# Nanobody vs. an Enterobacterales Rha family regulator: what each position does at the interface

The target is a Rha family transcriptional regulator from Enterobacterales (possibly one domain of it), and the binder is a nanobody. Structures and binding outcomes here were all computed; nothing was measured. Residues are numbered sequentially along each chain.

Target: MQSTTKSLLDDQLVDMKFIVNYSGMTDKWFYKLMKLNRFPKGIKLGSNRRWFKSEVEAWFQERVDESPK

Starting binder: QVQLQQSGGGLVQAGGSLRLSCAASGRTDGPFMMGWFRQAPGKEREFVGGIIWGIGLTTYADSVRGRFTISRDDAKATVYLQMNSLKPEDTAVYYCATDTEGGRLRVLEDYDIWGQGTQVTVSS

A model of the two together, with the target as the first chain:
């Protein structure tokens, strides 16, 4: 049963340091992907950039999703 | 640049097991993903299974799910394909692959670095 709509109270903002630690790739690697439109750009908050944790998780899941054959 | 060296393979009877290895070398931030593909004579190369390295997330083609398992050794930058309950239909050249641009595990065209290939032959 799916009963909830995502809200700010149900999601977290993460920074590039979190993404680097989680993935094992570098910040430069992710910034390259953003430039190529292959990684989410997130939200710019002043001089900082943040991503919803759920959009980062979705991006990684898309890497493994079974594509239609 | 990254290079992939494969080892393992060979001839085995149906029901048997083999373990393939794929070692990454060269300068890199580390592999993002590692995939296994196979190509039988006269057929196109097809996805077998793969792993997103840093998070350990794996997926497999339906034809091998439950029989093949991917694992890794971070210290050796090596991925393994354990193949159990082998069938004659598994006979193929097996290739490991990786990419440098955050590709999709199941999409052959997203891989830009390929191992040399290893023959696996399963006799009935």
């Amino acid at each position: 049963m799916q009963s909830t709509t995502k809200s700010l109270l149900d999601d977290q903002l993460v920074d590039m340091k979190f993404i680097v630690n989680y993935s094992g790739m570098t910040d430069k690697w992710f910034y390259k992907l953003m430039k190529l439109n292959r990684f989410p750009k997130g939200i710019k908050l002043g001089s900082n950039r943040r991503w919803f944790k759920s959009e980062v998780e979705a991006w990684f899941q898309e890497r493994v999703d079974e594509s239609p054959k | 640049q990254v290079q992939l060296q494969q080892s393992g393979g060979g001839l085995v009877q149906a029901g048997g097991s083999l373990r393939l290895s794929c070692a990454a070398s060269g300068r890199t931030d580390g592999p993002f993903m590692m995939g296994w593909f196979r190509q039988a004579p006269g057929k196109e190369r097809e996805f077998v299974g793969g792993i997103i390295w840093g998070i350990g997330l794996t997926t497999y083609a339906d034809s091998v799910r439950g029989r093949f398992t991917i694992s890794r050794d971070d210290a050796k930058a090596t991925v393994y394909l354990q193949m159990n309950s082998l069938k004659p239909e598994d006979t193929a050249v097996y290739y490991c692959a990786t990419d440098t641009e955050g590709g999709r595990l199941r999409v052959l065209e997203d891989y830009d670095i390929w191992g040399q290939g290893t023959q696996v032959t399963v006799s009935s």

## CDR2 and CDR3 around V64

The first step was W53R + L105M + L108R. Swap in all three and the binder was predicted to end up stronger, so they became the new parent. In CDR2, W53 had made no steady contact, while R53 lightly touched the target's G24 and M25. In CDR3, M105 did what L105 had done: a backbone-to-backbone hydrogen bond with target R63 and packing against V64. Position 108 touched nothing before or after. The new contact at 53 may have helped, but the three mutations can't be separated.

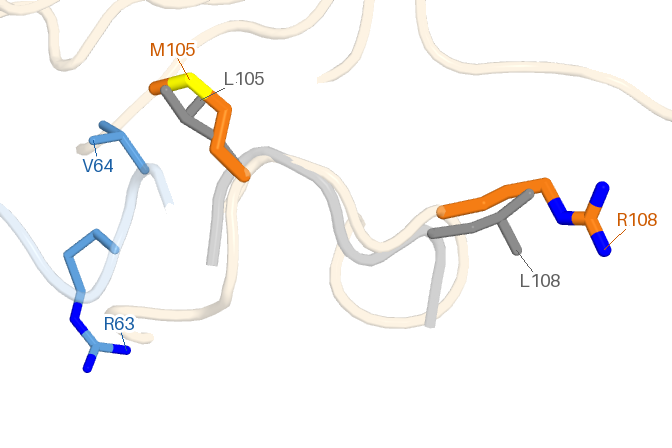
Close-up of L105M and L108R beside target residues R63 and V64, with old side chains in gray, new ones in orange and the target in blue. Dashes in these pictures mark polar contacts in a single prediction; only those that persist from model to model count as bonds in the text.

Next came G30S + I55P + R106G. Relative to the parent, this made a binder predicted to be about equivalent, and the parent was kept. S30 in CDR1 grazed M25 just as G30 had. P55 in CDR2 still rested on the target's Y22 and F60, as I55 had; both side chains are nonpolar, which probably explains the shared contacts. In CDR3, G106 has no side chain to replace the one R106 used to hydrogen-bond the backbone of V64, yet that loss didn't show in the ranking.

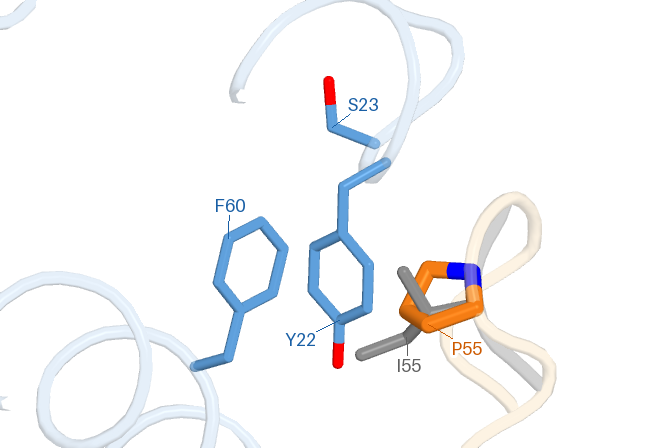
Close-up of I55P beside target residues Y22, S23 and F60.

The following step was I55V + T59S + R104E. For this variant, the interface with the target was predicted to be far worse, and the parent stayed. In the parent, I55 sat on Y22 and F60, T59 (also CDR2) leaned on V64, and R104 in CDR3 brushed R63. The model gave no trustworthy placement for the variant, so its new contacts can't be read. V55 and S59 are both smaller than what they replaced, which may have cost packing, but that is a guess.

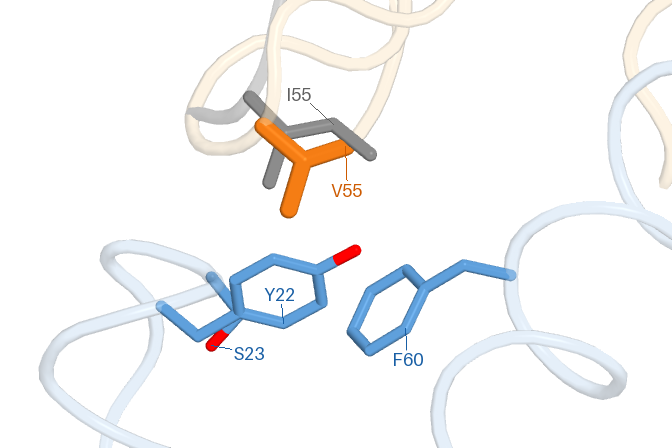
Close-up of I55V beside target residues Y22, S23 and F60.

## CDR1 and CDR2 around M25 and F60

D29Q + R53N + G54S came next. Following these mutations, the binder was predicted to bind the target more weakly, and they were dropped. In CDR1, D29 had packed against T26; Q29 moved to M25. In CDR2, N53 lost the light touch R53 had on G24 and M25, perhaps because asparagine is shorter. S54 gained a side-chain hydrogen bond to the backbone of S23, which evidently didn't make up for the rest.

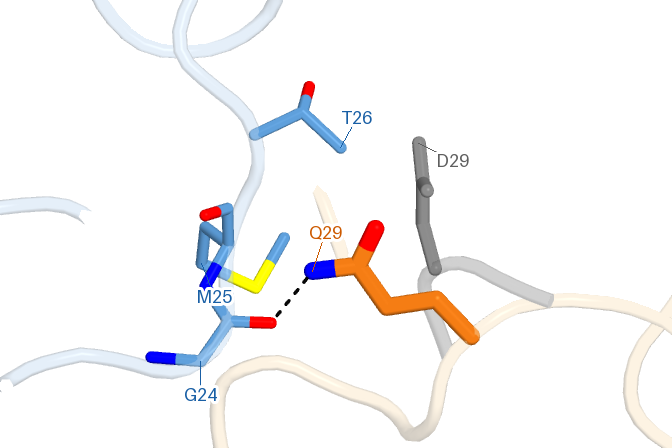
Close-up of D29Q beside target residues G24, M25 and T26.

The parent was then altered by I55L + L57V + R104I. Its grip on the target was predicted to be loosened, and the parent stood. L55 kept Y22 and F60, V57 kept V64, and I104 now packed against R63. Their neighbors did less well: I52 came away from F60 and R63, and M105 from V64. T59 gained a hydrogen bond to E66. The likely cost was lost nonpolar packing, though which mutation caused it is unclear.

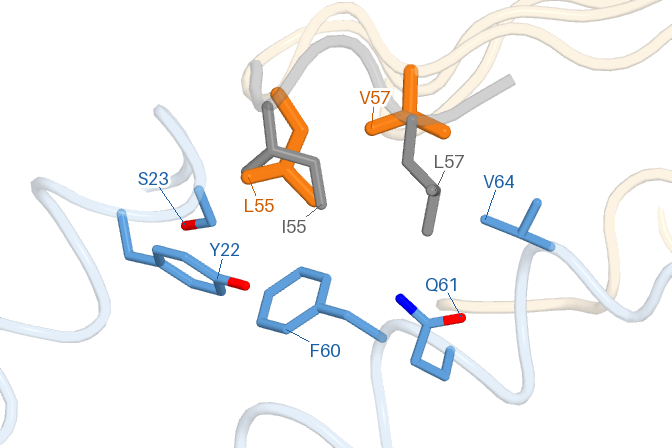
Close-up of I55L and L57V beside target residues Y22, S23, F60, Q61 and V64.

Step six was D29N + F32Y, both in CDR1. Swap these in and the binder was predicted to end up much weaker, so neither was carried forward. F32 sits among the target's M25, W29, W59, F60 and R63, and Y32 touched the same five. N29 only skimmed G24, M25 and T26. The contacts don't account for so large a drop. One possibility is that tyrosine's hydroxyl, a polar group, is poorly suited to this mostly nonpolar spot.

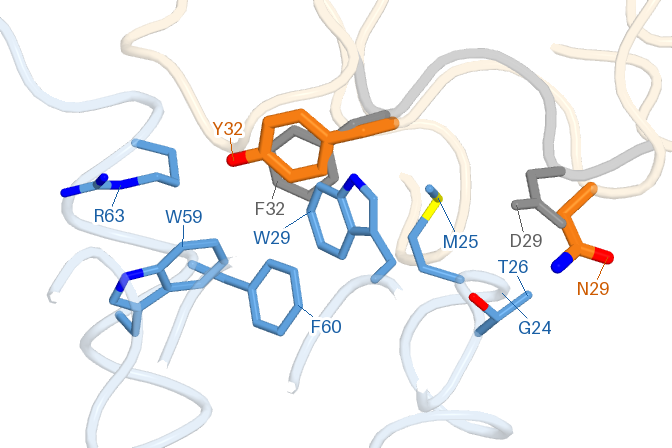
Close-up of F32Y and D29N beside target residues G24, M25, T26, W29, W59, F60 and R63.

After that came I52V + I55V. Relative to the parent, this pair made a binder predicted to be poorer, and the parent was retained. I52 had packed against F60, R63 and V64; V52 reached only F60, plausibly because valine is smaller. V55 held on to Y22 and F60. Elsewhere, L57 picked up F60 and the binder's R65 formed a salt bridge with the target's E66, while R106 lost its bond to the V64 backbone.

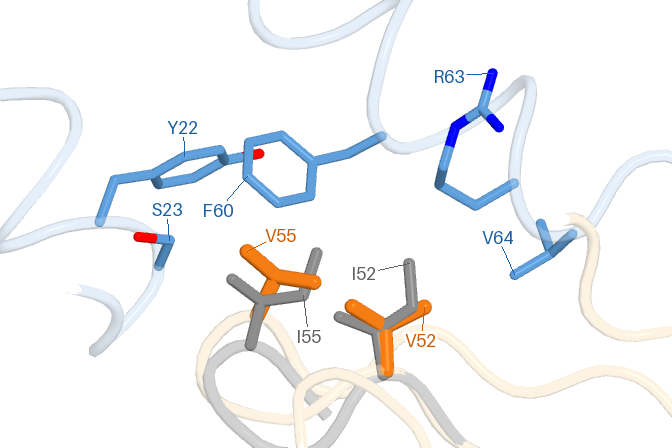
Close-up of I55V and I52V beside target residues Y22, S23, F60, R63 and V64.

I55Y + L57Y + R106L followed. For this variant, the interface was predicted to be far worse, and the parent carried on. Y55 kept Y22 but lost F60, and Y57 stayed on V64. L106 rested against E66 but, having no polar group, couldn't keep the hydrogen bond to V64. I52 also left F60, and T59 left V64. Two bulkier tyrosines may have disturbed the CDR2 packing, though R106L could share the blame.

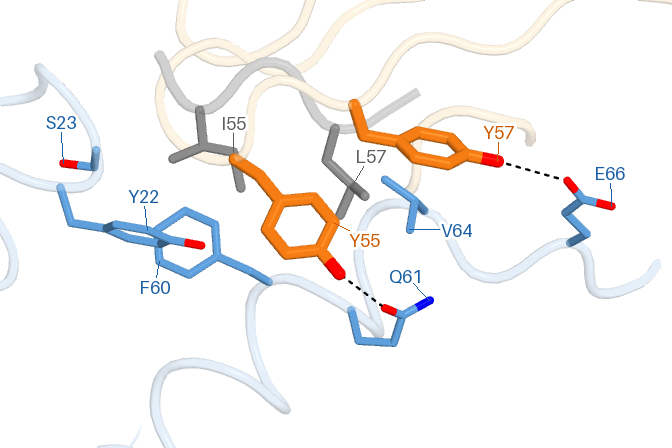
Close-up of I55Y and L57Y beside target residues Y22, S23, F60, Q61, V64 and E66.

The next step was F32W + I55L + R104K. Following it, the binder was predicted to bind the target much more weakly, and the parent was left as it was. W32 kept M25, W29, W59 and F60 but lost R63. L55 added S23 to its usual pair, and K104 packed against R63. I52 lost R63, and R106 lost the V64 backbone. Tryptophan is larger than phenylalanine and may fit this site less well, but the step doesn't isolate it.

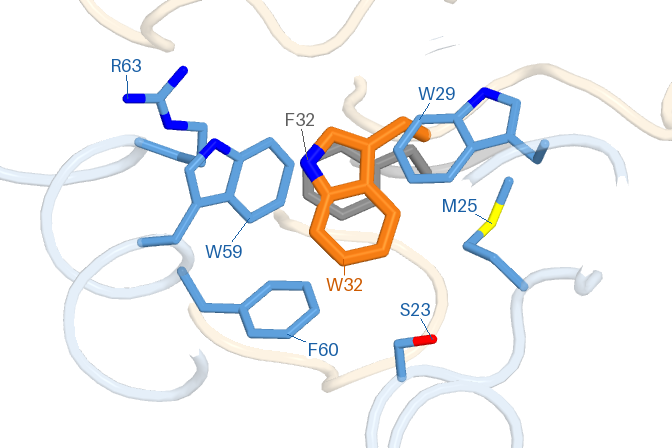
Close-up of F32W beside target residues S23, M25, W29, W59, F60 and R63.

## The CDR3 glycines and their aromatic neighbors

D29S + G102S was tried next. The parent's grip on the target was predicted to be loosened by the pair, and it went forward unchanged. S29 lost contact with T26. G102 in CDR3 had made a backbone hydrogen bond to R63; S102 packed against W29, L33 and W59 instead, and the neighboring T100 lost its backbone bond to W29. Adding a side chain where glycine had none may have disturbed those bonds.

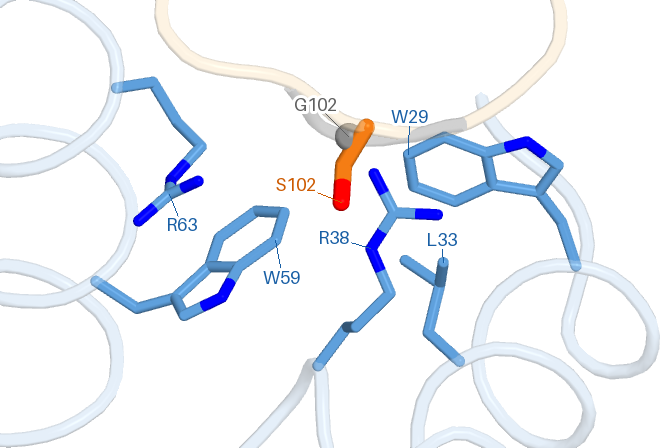
Close-up of G102S beside target residues W29, L33, R38, W59 and R63.

Then came R53W + G102F + R108L. Swap these in and the binder was predicted to end up much weaker; the parent remained. No reliable pose came out, so there are no new contacts to compare. W53 and L108 were both present in the starting binder, which makes G102F the likelier problem: a large aromatic ring in place of a bare glycine.

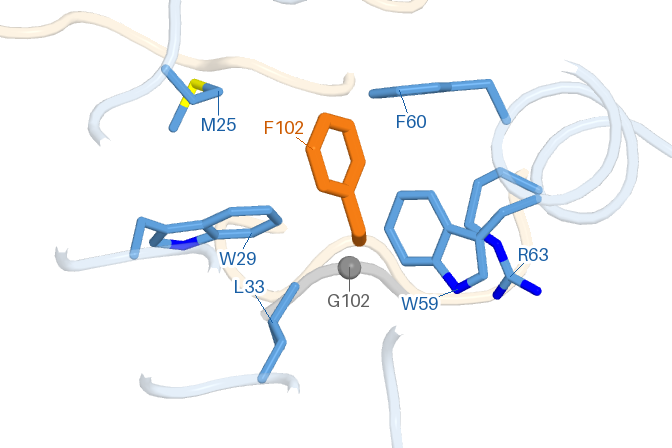
Close-up of G102F beside target residues M25, W29, L33, W59, F60 and R63.

I55L + G103F moved one residue along CDR3. Relative to the parent, it made a binder predicted to be far poorer, and it was set aside. G103 had only grazed R63, while F103 packed against W29, L33, R38 and R63. In exchange, T100 lost its backbone bond to W29, G102 lost its own to R63, and I52 came off R63. The bulk of phenylalanine probably displaced the loop, so more contact at one residue didn't mean a better interface.

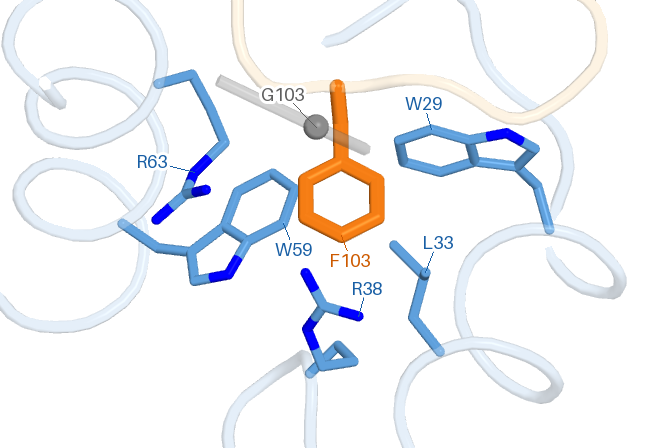
Close-up of G103F beside target residues W29, L33, R38, W59 and R63.

The next step combined F32L + G54N + G102L. For this variant, the interface was predicted to be far worse, and the parent held. The model again found no dependable pose. Leucine at 32 is nonpolar but lacks the aromatic ring that had sat among W29, W59 and F60, which may matter. G102L also put a side chain on that glycine again, so the blame can't be assigned.

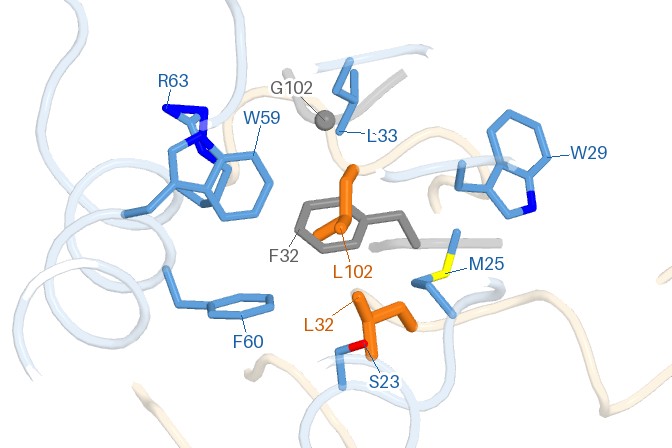
Close-up of F32L and G102L beside target residues S23, M25, W29, L33, W59, F60 and R63.

## CDR1, the CDR2 tip and position 104

G30S + I55P + R104L came next. Following these mutations, the binder was predicted to bind the target more strongly, and all three entered the parent. S30 lightly touched G24 and M25, P55 kept Y22 and F60, and L104 packed against R63, where R104 had only brushed it. L57 lost V64, and R106 lost the V64 backbone. G30S + I55P had merely tied alongside R106G, so the third mutation made the difference. Removing the like charge facing R63 may have helped.

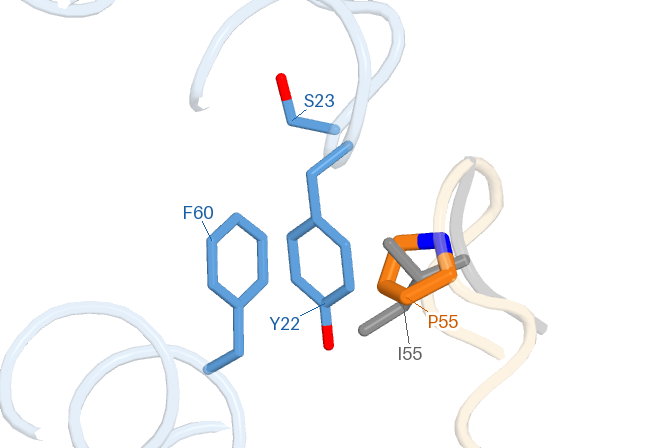
Close-up of I55P beside target residues Y22, S23 and F60.

That parent was altered by P31I + F32S in CDR1. Its grip on the target was predicted to be loosened, and neither mutation was kept. I31 grazed M25 as P31 had. S32, small and polar, kept only M25 and W29, losing W59, F60 and R63. R53 gained M25, G54 gained a backbone-to-backbone bond with S23, and L57 gained Q61. The lost aromatic packing is the likeliest cause.

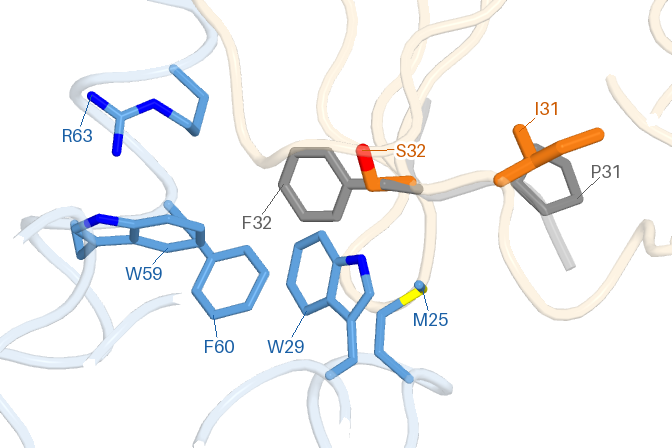
Close-up of F32S and P31I beside target residues M25, W29, W59, F60 and R63.

I52T + P55Y returned to CDR2. Swap these in and the binder was predicted to end up much weaker, so the parent was kept. I52 had packed against F60, R63 and V64, and P55 against Y22 and F60. No believable pose emerged for the variant. Threonine is more polar than isoleucine and may suit that nonpolar contact less well, but P55Y may be equally responsible.

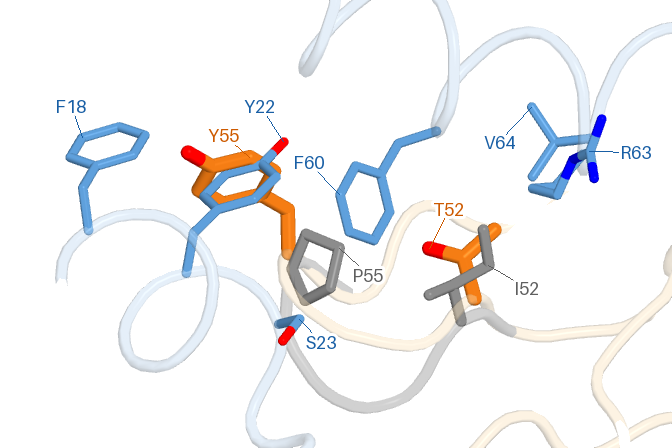
Close-up of P55Y and I52T, with the variant laid onto the earlier design's pose, beside target residues F18, Y22, S23, F60, R63 and V64.

The next step was P31I + L104A. Relative to the parent, this made a binder predicted to be better, and both mutations were carried forward. I31 still only grazed M25. A104 left R63 and packed against P68. Nearby, G102 gained a backbone hydrogen bond to R38, and R106 regained its bond to the V64 backbone. Those polar contacts may explain the gain. P31I did well here but not beside F32S, which adds to the suspicion against serine at 32.

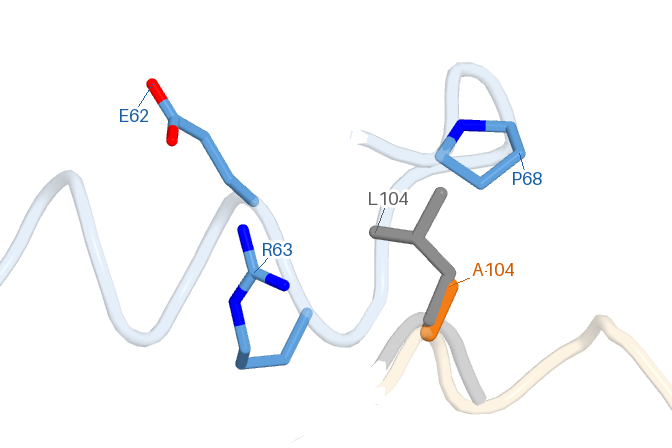
Close-up of L104A beside target residues E62, R63 and P68.

Last came T100S + A104R + M105L, all in CDR3. For this variant, the interface was predicted to be about the same, and the parent stayed. S100 kept the bond to W29, as expected for one made by the backbone. L105 matched M105's contacts. R104 left P68 and brushed E62 and R63, one oppositely charged and one alike. I52 lost V64, and R106 lost the V64 backbone, with no clear cost.

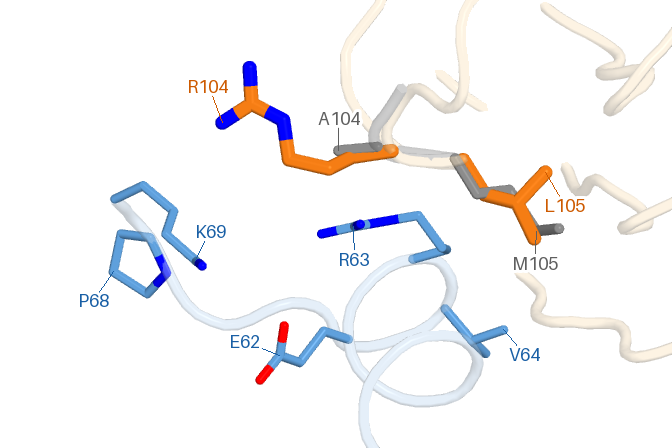
Close-up of M105L and A104R beside target residues E62, R63, V64, P68 and K69.

The overall best was therefore the P31I + L104A design, predicted to bind far better than the starting binder. It differs from the start by G30S, P31I, W53R, I55P, R104A, L105M and L108R.

Best design: QVQLQQSGGGLVQAGGSLRLSCAASGRTDSIFMMGWFRQAPGKEREFVGGIIRGPGLTTYADSVRGRFTISRDDAKATVYLQMNSLKPEDTAVYYCATDTEGGAMRVREDYDIWGQGTQVTVSS

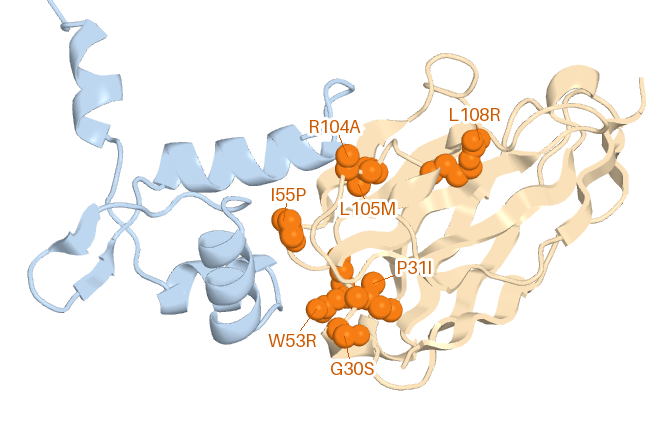
The whole final complex, with the target in pale blue, the binder in pale orange and the side chains that differ from the start as orange spheres.

## What this target wants from a binder

The predictions favor phenylalanine at 32, set among the target's M25, W29, W59, F60 and R63. Tyrosine, tryptophan, leucine and serine all appeared in weaker variants, though never alone.

In CDR2, they favor nonpolar side chains at 52, 55 and 57 against Y22, F60 and V64. Isoleucine at 52 looks better than valine or threonine. Proline at 55 was in the gains, while tyrosine there came only with large losses. Arginine at 53 suits the edge near G24 and M25.

In CDR3, they favor leaving G102 and G103 bare, so that backbone hydrogen bonds to W29, R38 and R63 can form. Leucine and methionine look interchangeable at 105. Position 104 is less clear: alanine was in the best design and arginine tied with it, but glutamate, lysine and isoleucine sat in weaker combinations. E101 was never changed, and its negative charge suits the target's K32 and R38. R106 can pair with E66, yet losing its contacts wasn't always costly.

Above all, the predictions advise against adding bulk to the CDR3 glycines or polarity at 32, even when the new side chain finds contacts of its own.